A minibinder against a Mycobacteroides abscessus oxidoreductase

Let's begin with the surface that the binder covered: an exposed beta strand with a helix on either side. One helix offered mostly aliphatic side chains, and the other mixed tyrosines with charged and hydrophobic residues. This patch belonged to our target, an SDR family NAD(P)-dependent oxidoreductase from Mycobacteroides abscessus.

Here is the target sequence: MRVNPSEPRLVVVTGAGSGIGRATAMRFAKRGAHVVVTDLDLDTAIETVDLILAMGRNASAVQLDVTDPAHWADVARYVSIEYGVPDVLVNNAGIALGGPFLKLTPADWDRLL

And here is the 91-residue starting minibinder: DDDDDEDEDEREARFIRLLAQARAKLAKEEDPDSSKRVLIPLTPGKGGLKVVLPLPRSQLDKFKEKFEDMAEDPDFAESAEAALAAIDAAQ

Here is the predicted structure of the unmutated complex.
């Protein structure tokens, strides 16, 4: 079901424990995507997952320090094995960069790794 | 002797795959959308990866059985025992 890129099935959002990242994660979840919620603060990422589950949607949390390349690689490998290649990566850690990052493709995801 | 260290990335990936398979099987047994979920923290490998998965409360005992089986394998014992502890703490 990848013929419509406006209907992503798997989305990773960085900095998704609060603010714009949280709102972005919840928007994708409302559209039926599985959302991997990542944040340096695992507790706030868990809060976002709780909100998504309360909507009857699917999410999981992963602790991620976007500035640590080894940590970033571990998370990317986990997501790839558990869920597959994400349709969208929203790199929102510490920056309010909503819309443009929602259009990253799986090829863009490989580039960020 | 040599540098034939086991690839920790491969061991971690295998743990994650077994976990994904268990979740898929147990999801077929119940409707996860109708069951309350409990967030279970997991540490799949030794490199510090931390994930938190929503597991159905009604299936926690079945997940414990899976992790107990995985704990018998030395490759997975540490990660599986941590998962068991996380489930016990959530109950």
């Amino acid at each position: 079901m990848r013929v419509n890129p406006s209907e992503p099935r798997l989305v990773v959002v960085t900095g998704a424990g609060s603010g714009i990242g949280r709102a972005t994660a919840m928007r994708f979840a409302k559209r039926g995507a599985h959302v991997v919620v990542t944040d340096l603060d695992l507790d706030t990422a868990i809060e976002t997952v709780d909100l998504i589950l309360a909507m009857g949607r699917n999410a999981s949390a992963v602790q991620l320090d976007v500035t640590d390349p080894a940590h970033w690689a571990d998370v990317a490998r986990y997501v790839s094995i558990e869920y597959g290649v994400p349709d969208v990566l929203v790199n929102n850690a510490g920056i309010a960069l909503g819309g443009p990052f929602l259009k990253l493709t799986p090829a863009d995801w490989d580039r960020l790794l | 002797d040599d540098d034939d260290d086991e690839d920790e990335d491969e061991r971690e990936a295998r743990f994650i795959r077994l976990l994904a398979q268990a979740r898929a099987k147990l999801a077929k047994e119940e409707d996860p959308d109708s069951s309350k979920r409990v967030l279970i923290p997991l540490t799949p490998g030794k490199g510090g990866l931390k994930v938190v998965l929503p597991l159905p409360r009604s299936q926690l005992d079945k997940f414990k059985e899976k992790f107990e089986d995985m704990a018998e394998d030395p490759d997975f014992a540490e990660s599986a025992e941590a998962a068991l502890a996380a489930i016990d703490a959530a109950q």

Every structure and every shift in binding that I describe came from computation, and none was measured.

The binder's second strand lay along the target's strand, with backbone hydrogen bonds from K50 to target Q63 and from V52 to target A61. Its first helix met the target's tyrosine-bearing helix, where binder I16 rested against Y78 and I81. Salt bridges linked binder D9 and E12 to target R77, and binder R23 to target E82. All the mutations were in the binder.

The first design combined E12Q in the first helix with G47R in a loop. E12 had paired with target R77 but also sat near the like charge of D74, which G47 only grazed. The predicted effect on binding, judged against the start, was a large improvement. Q12 only brushed those target residues, while R47 formed a salt bridge with D74, despite lying near R77. Binder R17 also came against target I81. Relieving repulsion at D74 and giving it a partner may both have helped, though neither was tested alone. This design became the current lead.

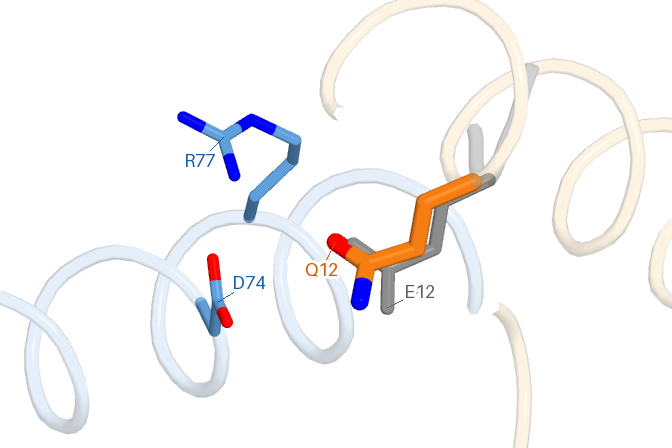
Here is E12Q beside target D74 and R77, with the old side chain in gray, the new one in orange and target residues in blue. Only one of the repeated predictions is pictured each time, with dashes for its possible hydrogen bonds; only those that persist from model to model count as bonds in the text.

Next came D1G, at the binder's N-terminus, where the aspartate had no lasting contact with the target. In short, binding was likely much worse. The variant could not be placed on the target with confidence, and the contacts do not explain why.

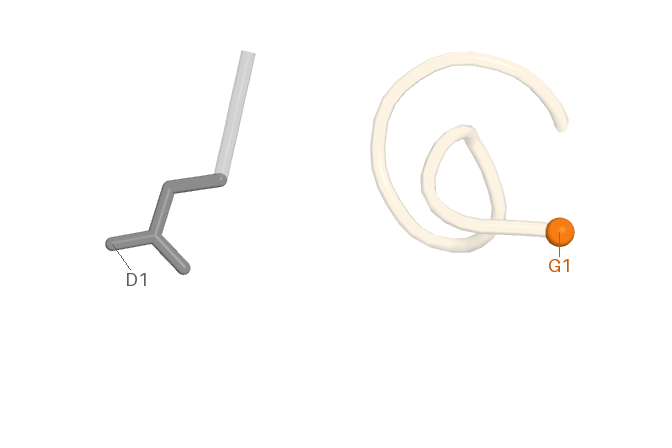
D1G is laid onto the lead's pose, with no target residue near enough to draw.

V52I lengthened a side chain on the second strand that lay against target L42 and I46, while its backbone bonded to A61. When it was introduced into the current lead, predicted binding was greatly weakened. The isoleucine kept all of that and added side-chain contact with A61. Perhaps the extra methyl group crowded the paired strands, but no lost contact accounted for the drop.

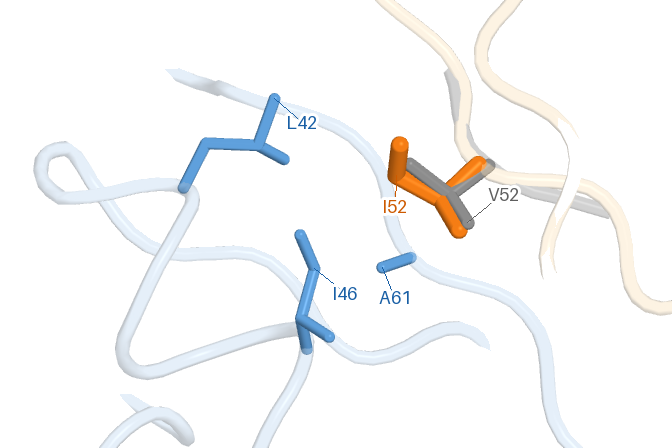
V52I appears with target L42, I46 and A61.

R23K changed the helix residue that leaned on target E82, formed a salt bridge with it and hydrogen-bonded to Y83. Judged against the current lead, the computed effect was about neutral. Lysine lost the bond to Y83 but kept the packing and charge pairing with E82, which suggests that those mattered more. The lead kept its arginine.

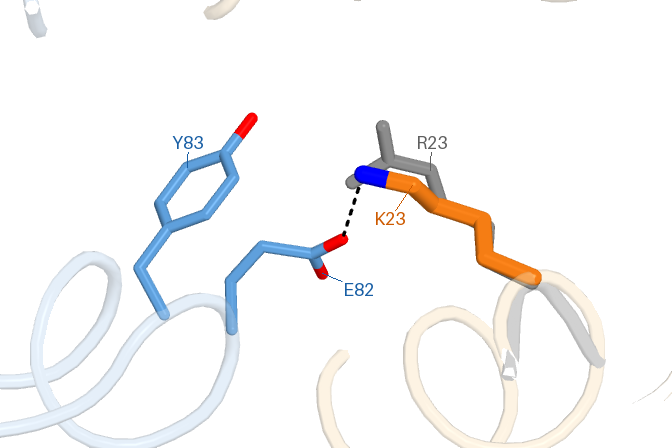
R23K is shown beside target E82 and Y83.

L19F put an aromatic ring in the first helix, where leucine had only skimmed target E82. The verdict was likely much poorer binding. No reliable bound arrangement emerged. So faint a contact explains little, although the leucine may have helped seat the helix in a way that a ring could not.

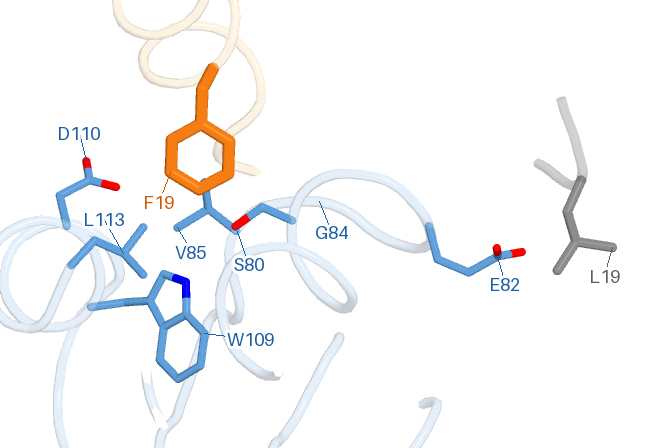
L19F is overlaid on the lead's pose, near target residues including E82, V85 and W109.

The next design paired A20F with L53F. Binder A20 had sat against target E82, and binder L53, on the second strand, had lightly touched target S60, Y78 and Y83. With both introduced, modelled binding fell sharply. The binder's position became uncertain. There may have been too little room for the rings, but we cannot blame either individually.

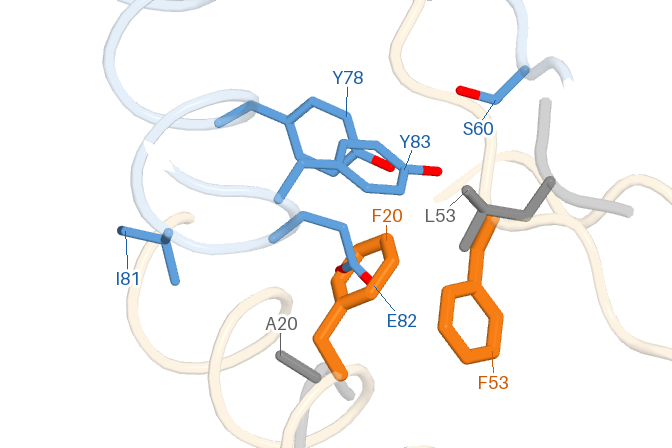
A20F and L53F are laid onto the lead's pose, with target S60, Y78, I81, E82 and Y83.

P54N replaced a second-strand proline that nestled against target L53, A59 and S60. Its predicted effect, relative to the current lead, was a large reduction in binding. The complex no longer had a well-defined arrangement. Proline's compact, nonpolar ring plausibly suited this patch and restrained the backbone, as a polar, more flexible asparagine would not.

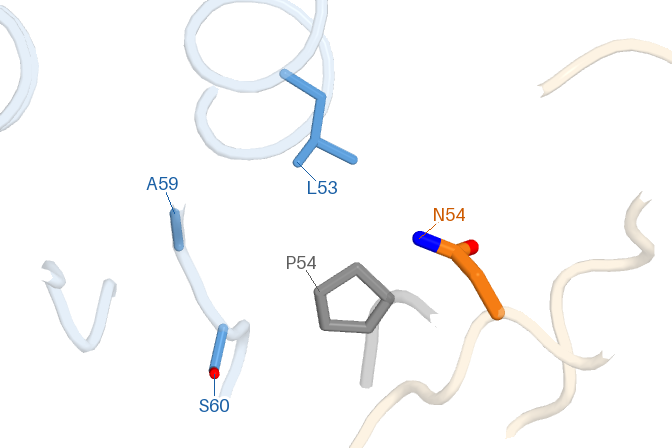
P54N appears with target L53, A59 and S60.

L19Q put a polar amide in place of the leucine that grazed target E82. The short version was that much weaker binding was expected. No dependable placement was found. Since both an aromatic and a polar replacement fared badly, leucine's particular shape and hydrophobicity may have supported the binder's own fold.

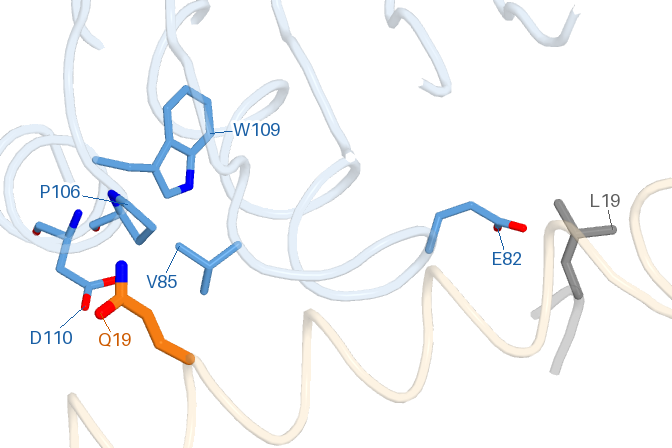
L19Q is superimposed on the lead's pose, near target residues including E82, V85 and W109.

R17L and R23H together replaced two helix arginines, the first resting on target I81 and the second engaging target E82 and Y83. When they entered the current lead, computed binding was far weaker. The prediction settled on no clear pose. Histidine, shorter and mostly uncharged, probably partnered E82 poorly, though the mutation at position 17 could also have contributed.

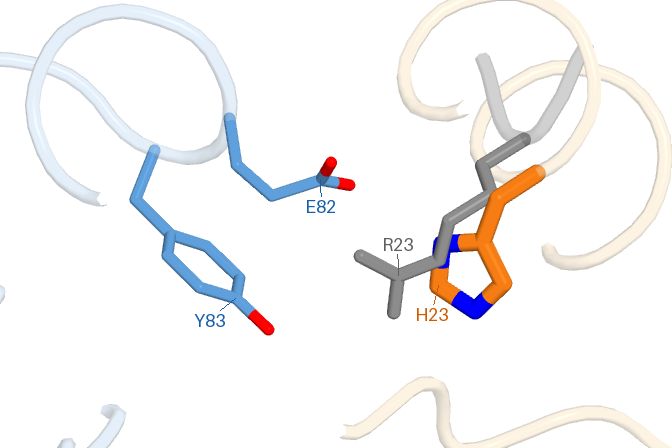
R23H is laid onto the lead's pose beside target E82 and Y83.

P44I changed a proline on the first strand that had made no consistent contact with the target. The predicted effect on binding was an improvement. Isoleucine reached target Y78, and packing also appeared between binder R47 and target D74, and between binder V52 and target A61. A branched hydrocarbon against the tyrosine ring probably extended the hydrophobic interface. P44I was carried forward in the current lead.

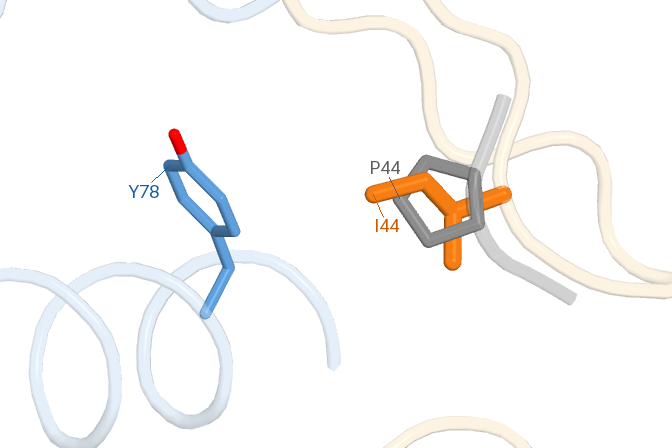
P44I is shown with target Y78.

I44N then exchanged that isoleucine, which lay on target Y78, for a polar residue of similar size. The upshot was likely much worse binding. The variant had no trustworthy bound pose, consistent with the tyrosine preferring a nonpolar neighbour here.

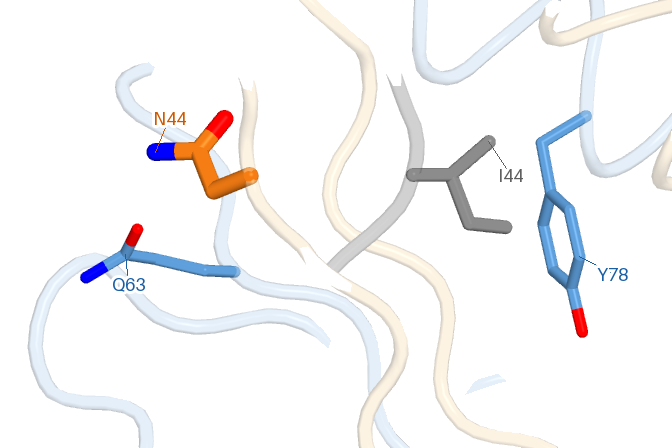
I44N is overlaid on the lead's pose with target Q63 and Y78.

R47D and P54V came together. Binder R47 had packed and paired with target D74, close to R77, while P54 had fitted against target L53, A59 and S60. With these mutations, predicted binding dropped steeply. No convincing complex resulted. Facing D74 with another acid probably caused repulsion, but replacing the proline had been costly before, so either or both could have been responsible.

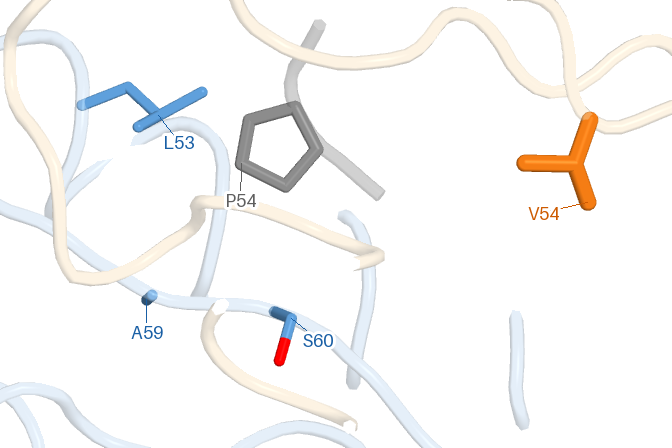
P54V is laid onto the lead's pose with target L53, A59 and S60.

V51N altered the middle of the pairing strand, where valine touched target V62 and Y78. Against the current lead, the modelled effect was a large loss of binding. The binder could not be positioned reliably. Burying an amide against those side chains would probably cost it contact with water and return little.

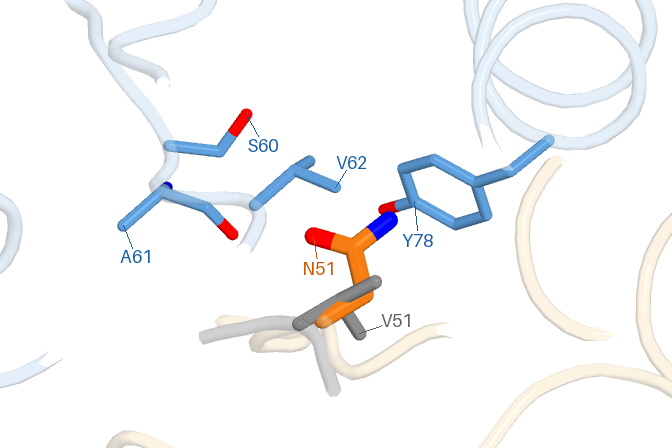
V51N is superimposed on the lead's pose with target S60, A61, V62 and Y78.

R23A trimmed the arginine that engaged target E82 and Y83 to a methyl group. In brief, binding was likely far worse. Alanine made no persistent target contact, and binder R47 also lost its packing on target D74. Recall that lysine had been tolerated here. Together, the results suggest a need for a long, positive side chain reaching E82.

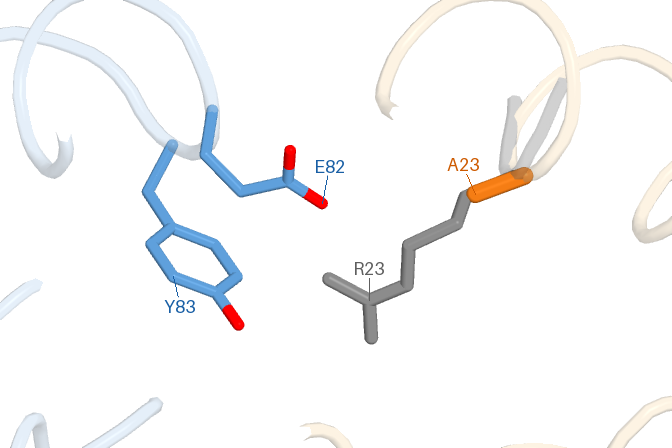
R23A appears beside target E82 and Y83.

A13G and R23L were both helix mutations. A13 had just brushed target R77 and I81, and R23 was again the partner of target E82 and Y83. When the pair was introduced, expected binding was greatly weakened. The pose was left in doubt. Leucine could not supply the salt bridge, and glycine may have loosened the helix, but their effects were not separated.

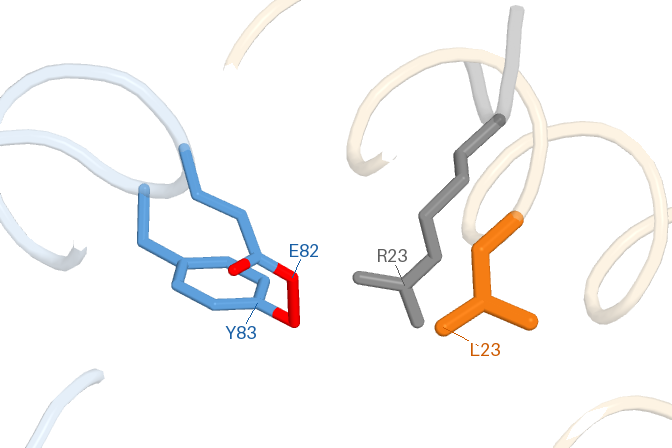
R23L is shown with target E82 and Y83.

I16F and L19K changed the isoleucine seated on target Y78 and I81 and the leucine at the fringe of target E82. Their computed effect was a large reduction in binding. No clear binding mode emerged. The ring may have been too bulky, although lysine alone might have sufficed, given the other results at position 19.

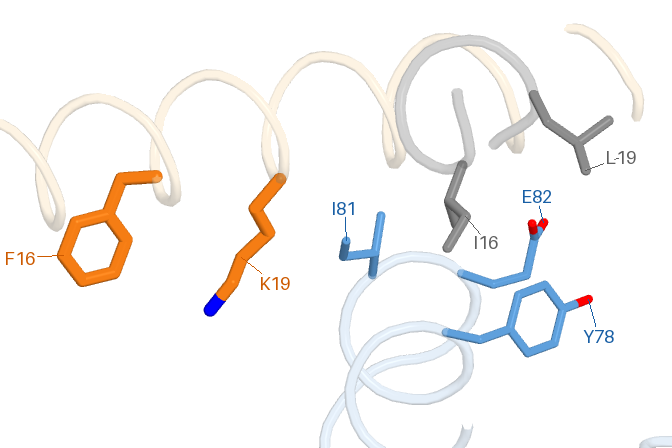
I16F and L19K are laid onto the lead's pose with target Y78, I81 and E82.

L53I swapped the binder leucine that lightly touched target S60, Y78 and Y83 for its isomer. The short version was likely better binding. Isoleucine touched the same residues just as lightly, so the contacts offered no explanation. Beta-branched residues favor strands, and this one may have steadied the pairing strand. The design became the current lead.

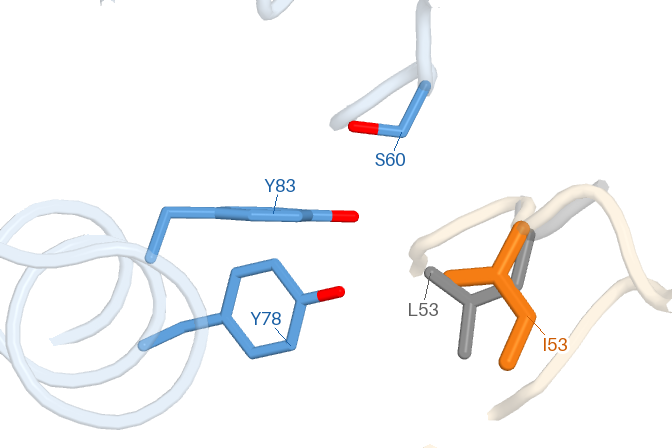
Binder L53I appears with target S60, Y78 and Y83.

Q12N was combined with K50I. In the current lead, Q12 hydrogen-bonded to target R77, while K50 lay against target L42 and Q63 and shared a backbone hydrogen bond with Q63. With both mutations in place, predicted binding was much weaker. The binder had no well-supported position. Asparagine may have fallen short of R77, or isoleucine may have fitted poorly where the flexible lysine had lain.

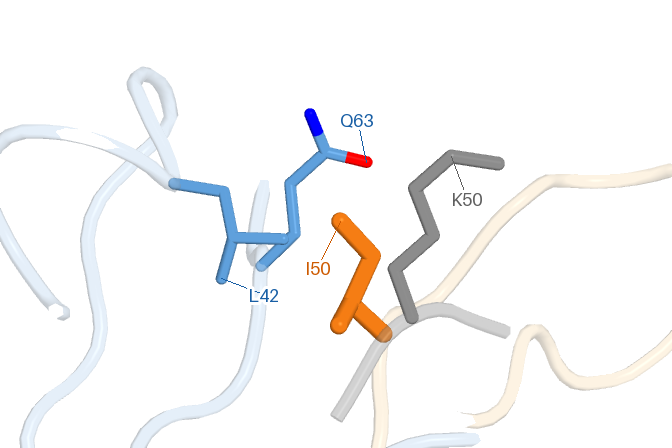
K50I is overlaid on the lead's pose with target L42 and Q63.

The best design overall therefore carried E12Q, P44I, G47R and L53I. It had a confidently modelled interface and was predicted to bind far better than the start.

Here is its sequence: DDDDDEDEDERQARFIRLLAQARAKLAKEEDPDSSKRVLIPLTIGKRGLKVVIPLPRSQLDKFKEKFEDMAEDPDFAESAEAALAAIDAAQ

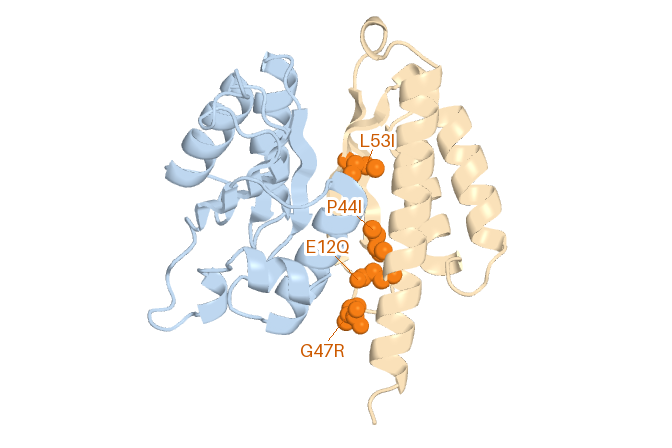
In the whole final complex, the target is pale blue, the binder is pale orange, and side chains that differ from the start are orange spheres.

So what did this target want from a binder? The predictions favored a strand paired with target A61 and Q63 and carrying compact nonpolar side chains: valines at binder positions 51 and 52, isoleucine at 53 and proline at 54. They favored aliphatic residues around target Y78, supplied by binder I16, I44, L49 and V51. Around that core, they favored arginine or lysine at binder position 23 for target E82 and, tested as a pair, neutral Q12 and positive R47 near target D74 and R77.

The predictions argued against asparagine at binder positions 44, 51 and 54, against removing the positive side chain at 23, and against added bulk at 52. Every design that introduced a phenylalanine fared badly, though some carried other mutations too. They also favored keeping binder L19 and D1, a reminder that a residue with little or no target contact was not necessarily free to change.